# Fitting a nanobody to the XisI protein

This site on the XisI protein poses a mixed chemical problem. Its helices place charged glutamates and small hydroxyl groups beside greasy valine, methionine and aromatic side chains. A binder has to cover the greasy parts while compensating the polar ones for the water they lose.

Target sequence: MDKLERYREYVQEFLVTQGSYKPSYGDVEVEQVFDTVRDHYQIVHVGWENKQRVYGCSIHIDIKDEKIWIQWNSTEIDIASELVSMGVPKQDIVIGFHSPFKRQFTDYAVG

Starting nanobody: QWQLVESGGGLVQAGGSLRLSCTASGFAVSSRLMGWYRQTAGNEREWVAFIYRVGATRYADSVKGRFTISRDNAKNTVYLQMNSLKPEDTAVYYCAAVRVTGGRTYFYWGQGTPVTVSS

Structure prediction before any mutation:
Amino acid sequence: MDKLERYREYVQEFLVTQGSYKPSYGDVEVEQVFDTVRDHYQIVHVGWENKQRVYGCSIHIDIKDEKIWIQWNSTEIDIASELVSMGVPKQDIVIGFHSPFKRQFTDYAVG
Amino acid sequence: QWQLVESGGGLVQAGGSLRLSCTASGFAVSSRLMGWYRQTAGNEREWVAFIYRVGATRYADSVKGRFTISRDNAKNTVYLQMNSLKPEDTAVYYCAAVRVTGGRTYFYWGQGTPVTVSS
């Protein structure tokens, strides 16, 4: 199995695990949105809470340039650390929600 | 054909321990995301624990620190060690194998093993 296919599996398994935590509100769904053609992976919350529409992406991960890009994370989870624990080298992880300047001060790849 | 067979459930007093086993056939437990779910009557199945193919483990908050998932690749078996059991852990426990293909997630389930924790 090549590196790209491994990373697709790792990202999908990680996100399946994140979507398995029980949501705290009953009319909101936690959706796994996986586009394996373009390598876009999301967890999206969608539904209703007390007459208010709930919609939002809590995690957005892309695979591009043979690296895993963490584009958005509104959770308390350290996604990069989780990916490392699954076997992803730090140099193949980009903290995409940091500017390229800020990425230089992390242990992860700049791009 | 993928099959999962759970065992090890039973009646135990609060504070006690049980070890559940899940033996797989048709695939290697090391090749898939494997896990445990539990279900009480009238409710949806609740996630308990996962073990990734690389061996890293994750737990629901309600069981963290008390339950341990592990596997034995030579026996093609996944375990759930349940310690410090509480009456609220009473449920039917299901082994799960997760297959992700074509962007779709498929769950394969065993028949379940009942666990009753008495106070």
């Amino acid at each position: 199995m090549d590196k790209l296919e491994r990373y697709r599996e790792y990202v999908q398994e990680f996100l399946v695990t994140q979507g398995s935590y029980k949501p705290s509100y009953g009319d909101v769904e936690v959706e796994q949105v996986f586009d394996t053609v373009r390598d876009h992976y999301q967890i999206v919350h969608v539904g209703w809470e007390n007459k208010q529409r709930v919609y939002g992406c809590s995690i957005h991960i892309d695979i591009k340039d043979e690296k895993i890009w963490i584009q958005w994370n509104s959770t308390e989870i350290d996604i990069a650390s989780e990916l490392v624990s699954m076997g992803v080298p730090k140099q193949d992880i980009v903290i995409g929600f940091h500017s390229p300047f800020k990425r230089q001060f992390t242990d992860y790849a700049v791009g | 054909q993928w099959q999962l067979v759970e065992s090890g459930g039973g009646l135990v007093q609060a504070g006690g321990s049980l070890r559940l086993s899940c033996t797989a056939s048709g695939f290697a437990v090391s090749s898939r995301l494997m896990g445990w779910y539990r279900q009480t009557a009238g409710n949806e199945r609740e996630w308990v624990a996962f073990i990734y193919r690389v061996g890293a483990t994750r737990y629901a908050d309600s069981v963290k620190g008390r339950f341990t998932i592990s596997r034995d690749n030579a026996k093609n078996t996944v375990y759930l060690q349940m310690n410090s059991l509480k009456p609220e852990d009473t449920a039917v426990y299901y082994c799960a194998a997760v297959r992700v293909t074509g962007g779709r997630t498929y769950f394969y389930w065993g028949q379940g093993t009942p666990v009753t924790v008495s106070s």

Every structure here is a computed model, and every outcome is predicted from those models rather than measured. Residues are numbered sequentially along each chain, not by an antibody scheme. All mutations are in the binder, and each mutant is built on and compared with the reference, the best design so far.

1. Does the Y52F, R53G mutant lose affinity for the target? Yes, predicted affinity falls sharply. In the binder's CDR2 loop, Tyr52 hydrogen-bonds to target Thr17, and Arg53 forms salt bridges with target Glu9 and Glu13. The mutant has no reliable pose, plausibly because both hydroxyl and charge are gone.

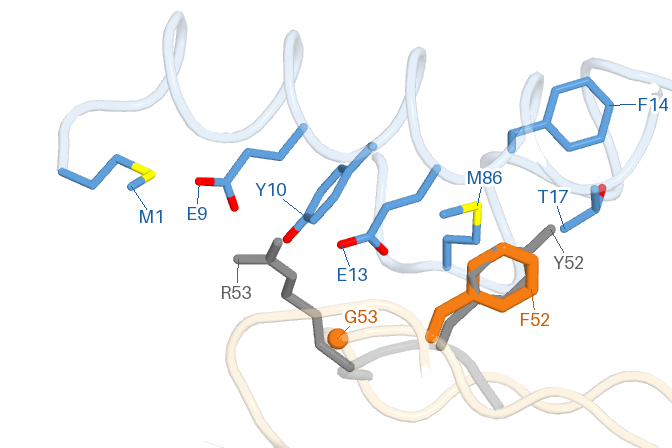
Y52F and R53G near target Glu9, Glu13 and Thr17, with old side chains gray, new ones orange and target residues blue. Throughout, dashed lines are the polar contacts of just the one model drawn; the text goes by what most predictions agree on, which may be fewer bonds.

2. After R53K and T105Q, how well does this nanobody bind? Probably far less well, as the model cannot place it with confidence. Lysine keeps the charge but may not span target Glu9 and Glu13 as arginine's broad tip does. Binder Thr105, in CDR3, only grazes the target, though its replacement could also contribute.

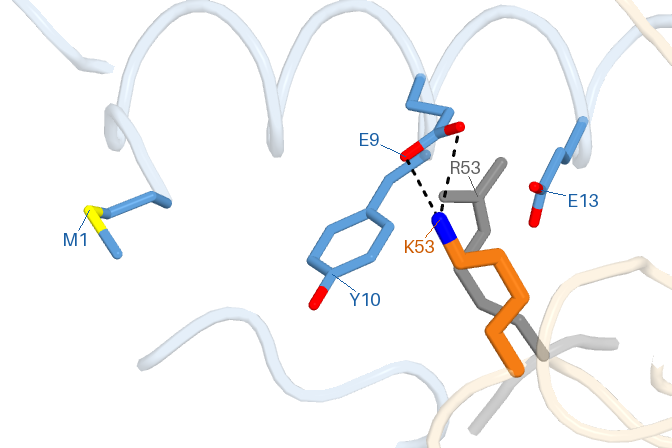
R53K beside target Glu9, Tyr10 and Glu13.

3. What's the predicted effect of Y59W and G103D on binding? Strongly negative, with no settled pose. Binder Tyr59 only brushes target Tyr21, and binder Gly103 skims target Gln12, Phe34 and Thr36. Such light contacts do not explain the loss.

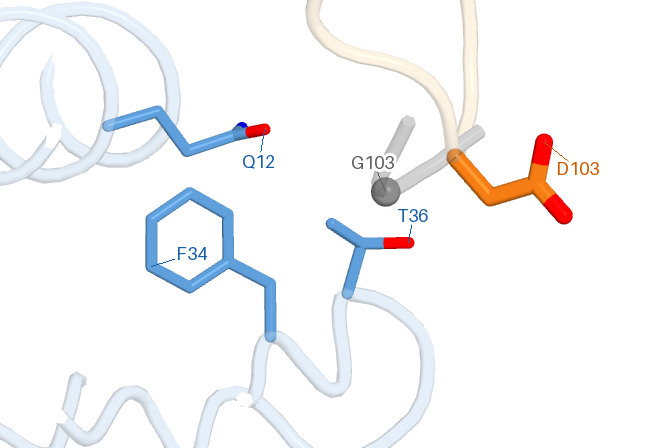
G103D near target Gln12, Phe34 and Thr36.

4. Would R32L and Y59F disrupt binding? No, they greatly enhance predicted binding. In CDR1, an arginine with no steady contact becomes a leucine that just reaches target Glu13, while binder position 59 loses its faint touch on target Tyr21. The contacts leave the gain unexplained. Both mutations enter the reference.

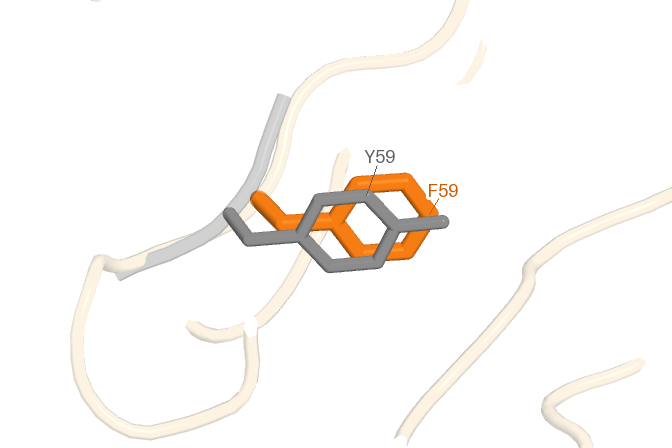
Y59F, with no target residue close enough to draw.

5. What are L33I and R53H likely to do to binding? Diminish it severely, the model predicts, and no convincing pose emerges. Binder Leu33, in CDR1, rests against target Glu13 and Val16, where isoleucine's different branching may fit poorly. Histidine, short and mostly neutral, is an unlikely substitute in the salt bridges of binder Arg53.

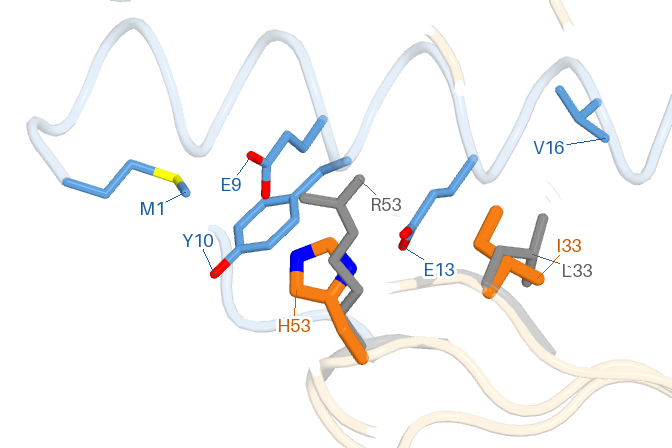
R53H and L33I, laid onto the earlier pose, near target Glu9, Glu13 and Val16.

6. How do Y52L and T105V look for binding? Poor: predicted binding deteriorates badly. Binder Leu52 still meets target Glu13 and Met86 but cannot hydrogen-bond to target Thr17. Binder position 105 trades a hydrogen bond to target Gln32 for contact with target Val16. Losing tyrosine's ring and hydroxyl is a plausible cause, though it is not isolated.

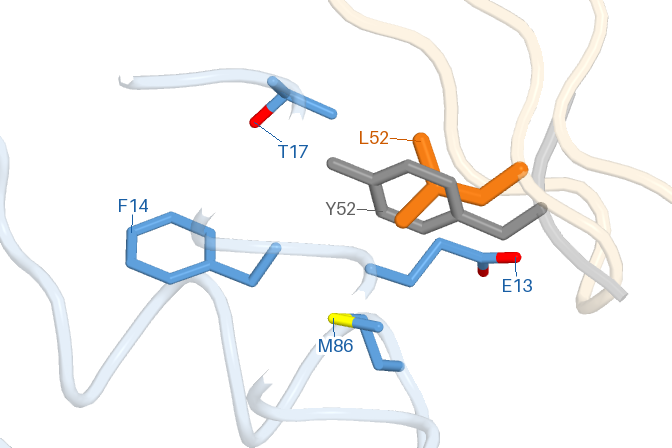
Y52L among target Glu13, Phe14, Thr17 and Met86.

7. Does the Y52S, V54G mutant lose affinity? Yes, predicted affinity drops. Binder Ser52 makes no lasting contact, and glycine gives up the packing of binder Val54 against target Tyr10 and Met86. The nanobody shifts, perhaps because the trimmed CDR2 no longer fills this patch.

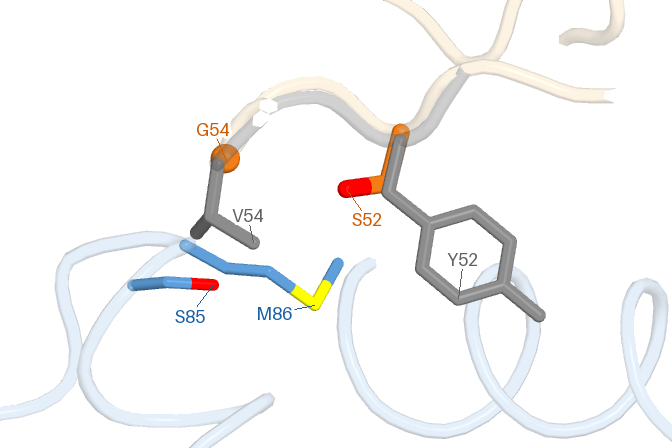
Y52S and V54G near target Ser85 and Met86, with the old binder laid onto the new pose.

8. After V100S and T105V, how well does the nanobody bind? About as well as before, by prediction. Binder position 100 swaps packing against target Gln12 and Phe34 for a hydrogen bond to that glutamine. Position 105 does the reverse, leaving target Gln32 to cover target Val16 and Phe34. The trades may cancel, and the reference stays.

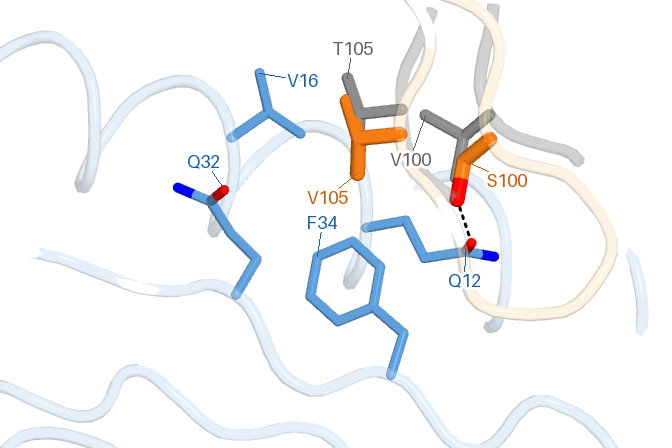
V100S and T105V with target Gln12, Val16, Gln32 and Phe34.

9. What's the predicted effect of V54I and A56Q on binding? Neutral. Binder Ile54 keeps target Tyr10 but lets go of Met86. Binder Gln56 picks up that methionine and hydrogen-bonds to the backbone of target Ser85, which alanine hardly reaches. Contact seems merely redistributed within CDR2, and neither mutation is kept.

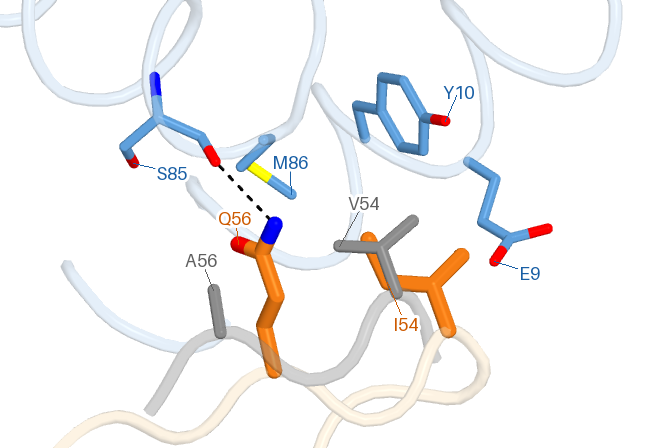
V54I and A56Q near target Tyr10, Ser85 and Met86.

10. Would L33V and F50M disrupt binding? Yes, predicted binding is badly disrupted, with no dependable pose. Binder Leu33 and Phe50 both lean on target Val16, and the phenylalanine also covers target Thr17. A shorter branch and a flexible chain probably make a poorer cover for this helix.

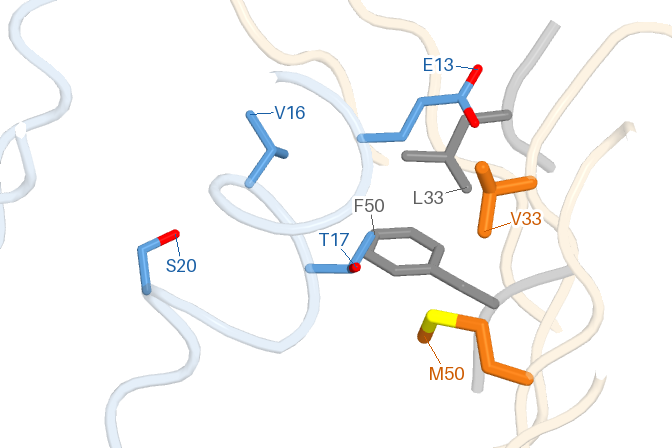
F50M and L33V beside target Glu13, Val16, Thr17 and Ser20.

11. What are Y52I and R58Y likely to do to binding? They are expected to diminish it. Binder Arg58, in CDR2, forms a salt bridge with target Glu82 and a hydrogen bond with target Ser85, and tyrosine offers only packing in their place. Binder Ile52 loses target Thr17 and Met86, and the pose moves. Either loss could be responsible.

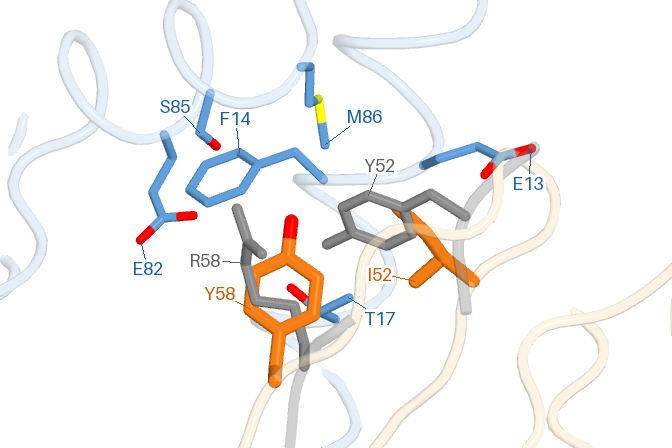
R58Y and Y52I with target Thr17, Glu82, Ser85 and Met86.

12. How do Y52L and V54W look for binding? Poor, with a steep predicted decline. Binder Trp54 spreads across target Glu13, Phe14, Glu82, Ser85 and Met86. But binder Leu52 lacks the hydrogen bond to target Thr17, and in the shifted pose binder Leu33 leaves target Glu13 and Val16. The added bulk apparently cannot replace the original fit.

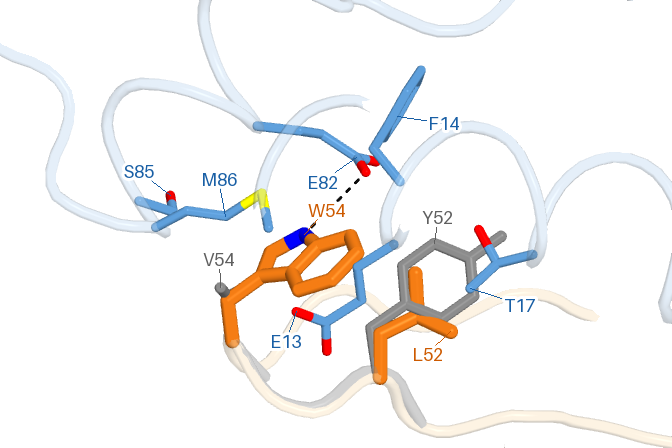
V54W and Y52L near target Phe14, Thr17, Glu82 and Met86, with the old binder laid onto the new pose.

13. Does the F50Q, G103K mutant lose affinity? Yes, the predicted loss is large, and the pose is uncertain. Glutamine puts a polar amide where a ring covers target Val16 and Thr17. Lysine adds bulk and charge to CDR3 near target Phe34 and Thr36. Either could spoil the fit.

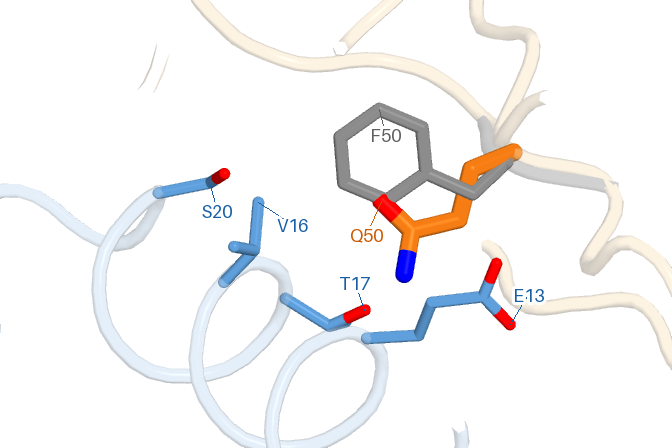
F50Q, laid onto the earlier pose, near target Val16, Thr17 and Ser20.

14. After R99K and T105S, how well does the nanobody bind? Better than before, the model suggests. Binder position 99 has no steady contact either way, and Ser105 keeps the hydrogen bond to target Gln32. Elsewhere, binder Arg58 gains packing against target Glu82 and a hydrogen bond to its backbone, so the benefit may be indirect. Both CDR3 mutations join the reference.

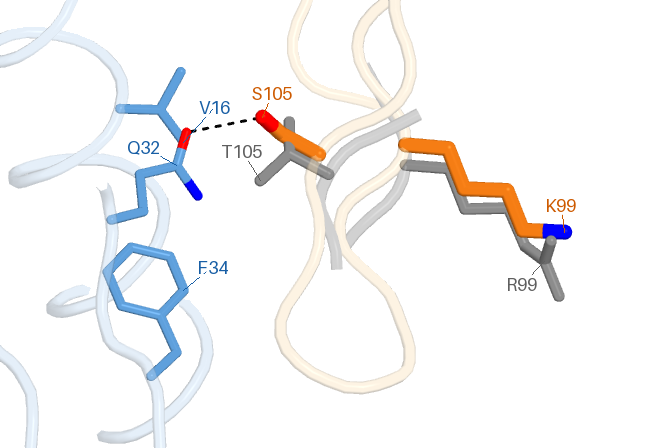
T105S and R99K, shown with target Val16, Gln32 and Phe34.

15. What's the predicted effect of F50I and R58H on binding? Very negative. The nanobody repositions, and its Ile50 meets target Gln18 instead of Val16 and Thr17. Binder His58 hydrogen-bonds to target Glu82 and Ser85 but forms no salt bridge. The lost ring and charge may both help hold the original pose.

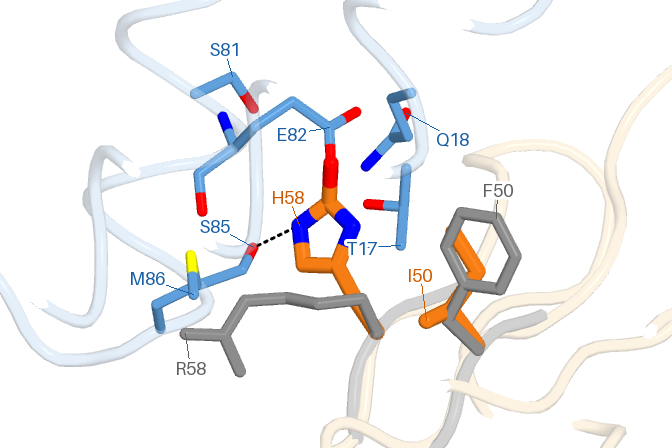
R58H and F50I near target Gln18, Glu82 and Ser85, with the old binder laid onto the new pose.

16. Would Y52R and R58N disrupt binding? Yes, modeled binding suffers heavily. In a shifted pose, binder Arg52 hydrogen-bonds to target Thr17 and takes over the salt bridge to target Glu82, which binder Asn58 scarcely reaches. Supplying similar bonds with a different geometry seems insufficient.

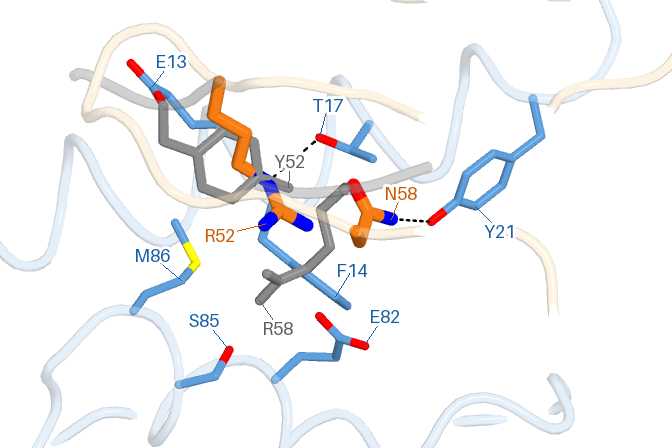
Y52R and R58N among target Glu13, Thr17, Tyr21 and Glu82.

17. What are V100I and S105V likely to do to binding? They are predicted to enhance it. Binder Ile100 keeps target Gln12 and Phe34 and extends to Glu13 and Val16. Binder Val105 gives up the hydrogen bond to target Gln32 to lie against target Val16 and Phe34. Together they plausibly cover this greasy patch more fully, and both are kept.

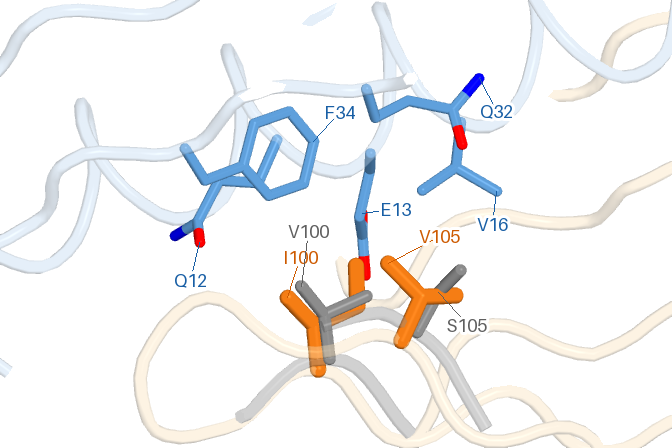
V100I and S105V with target Gln12, Glu13, Val16, Gln32 and Phe34.

Mutant 17 is the best design overall and is predicted to bind far better than the start. It carries R32L, Y59F, R99K, V100I and T105V.

Final sequence: QWQLVESGGGLVQAGGSLRLSCTASGFAVSSLLMGWYRQTAGNEREWVAFIYRVGATRFADSVKGRFTISRDNAKNTVYLQMNSLKPEDTAVYYCAAVKITGGRVYFYWGQGTPVTVSS

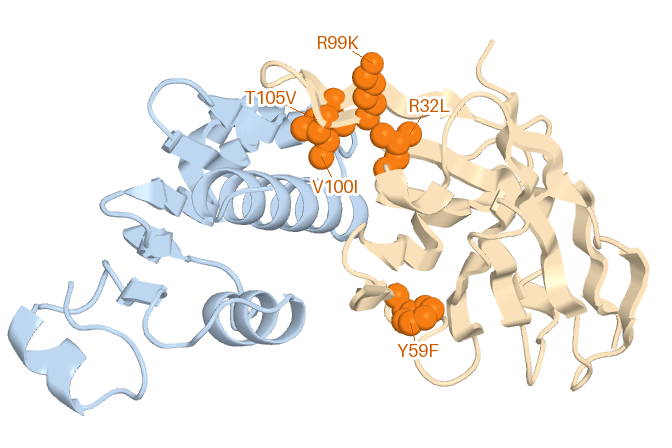
The final complex, with the target pale blue, the binder pale orange and side chains that differ from the start as orange spheres.

So what does XisI want from a binder? The predictions favor a CDR2 with Arg53 facing target Glu9 and Glu13, Arg58 facing target Glu82 and Ser85, and Tyr52 offering both a ring for packing and a hydroxyl for target Thr17. They favor hydrophobic cover nearby: binder Leu33 and Phe50 around target Val16, binder Val54 against target Tyr10 and Met86, and binder Ile100 and Val105 over target Val16 and Phe34. The binder's framework residues Tyr37, Trp47 and Asp61, never varied here, complete the interface around target Ser20 and Tyr21. Binder Leu32 and Phe59 are favored as a pair despite making little contact.

The predictions disfavor mutants that replace the binder's Tyr52, Arg53 or Arg58, reshape its Leu33 or Phe50, or put a charge at its Gly103, even when a swap looks conservative. Because the mutations come in pairs, each position's share remains an inference.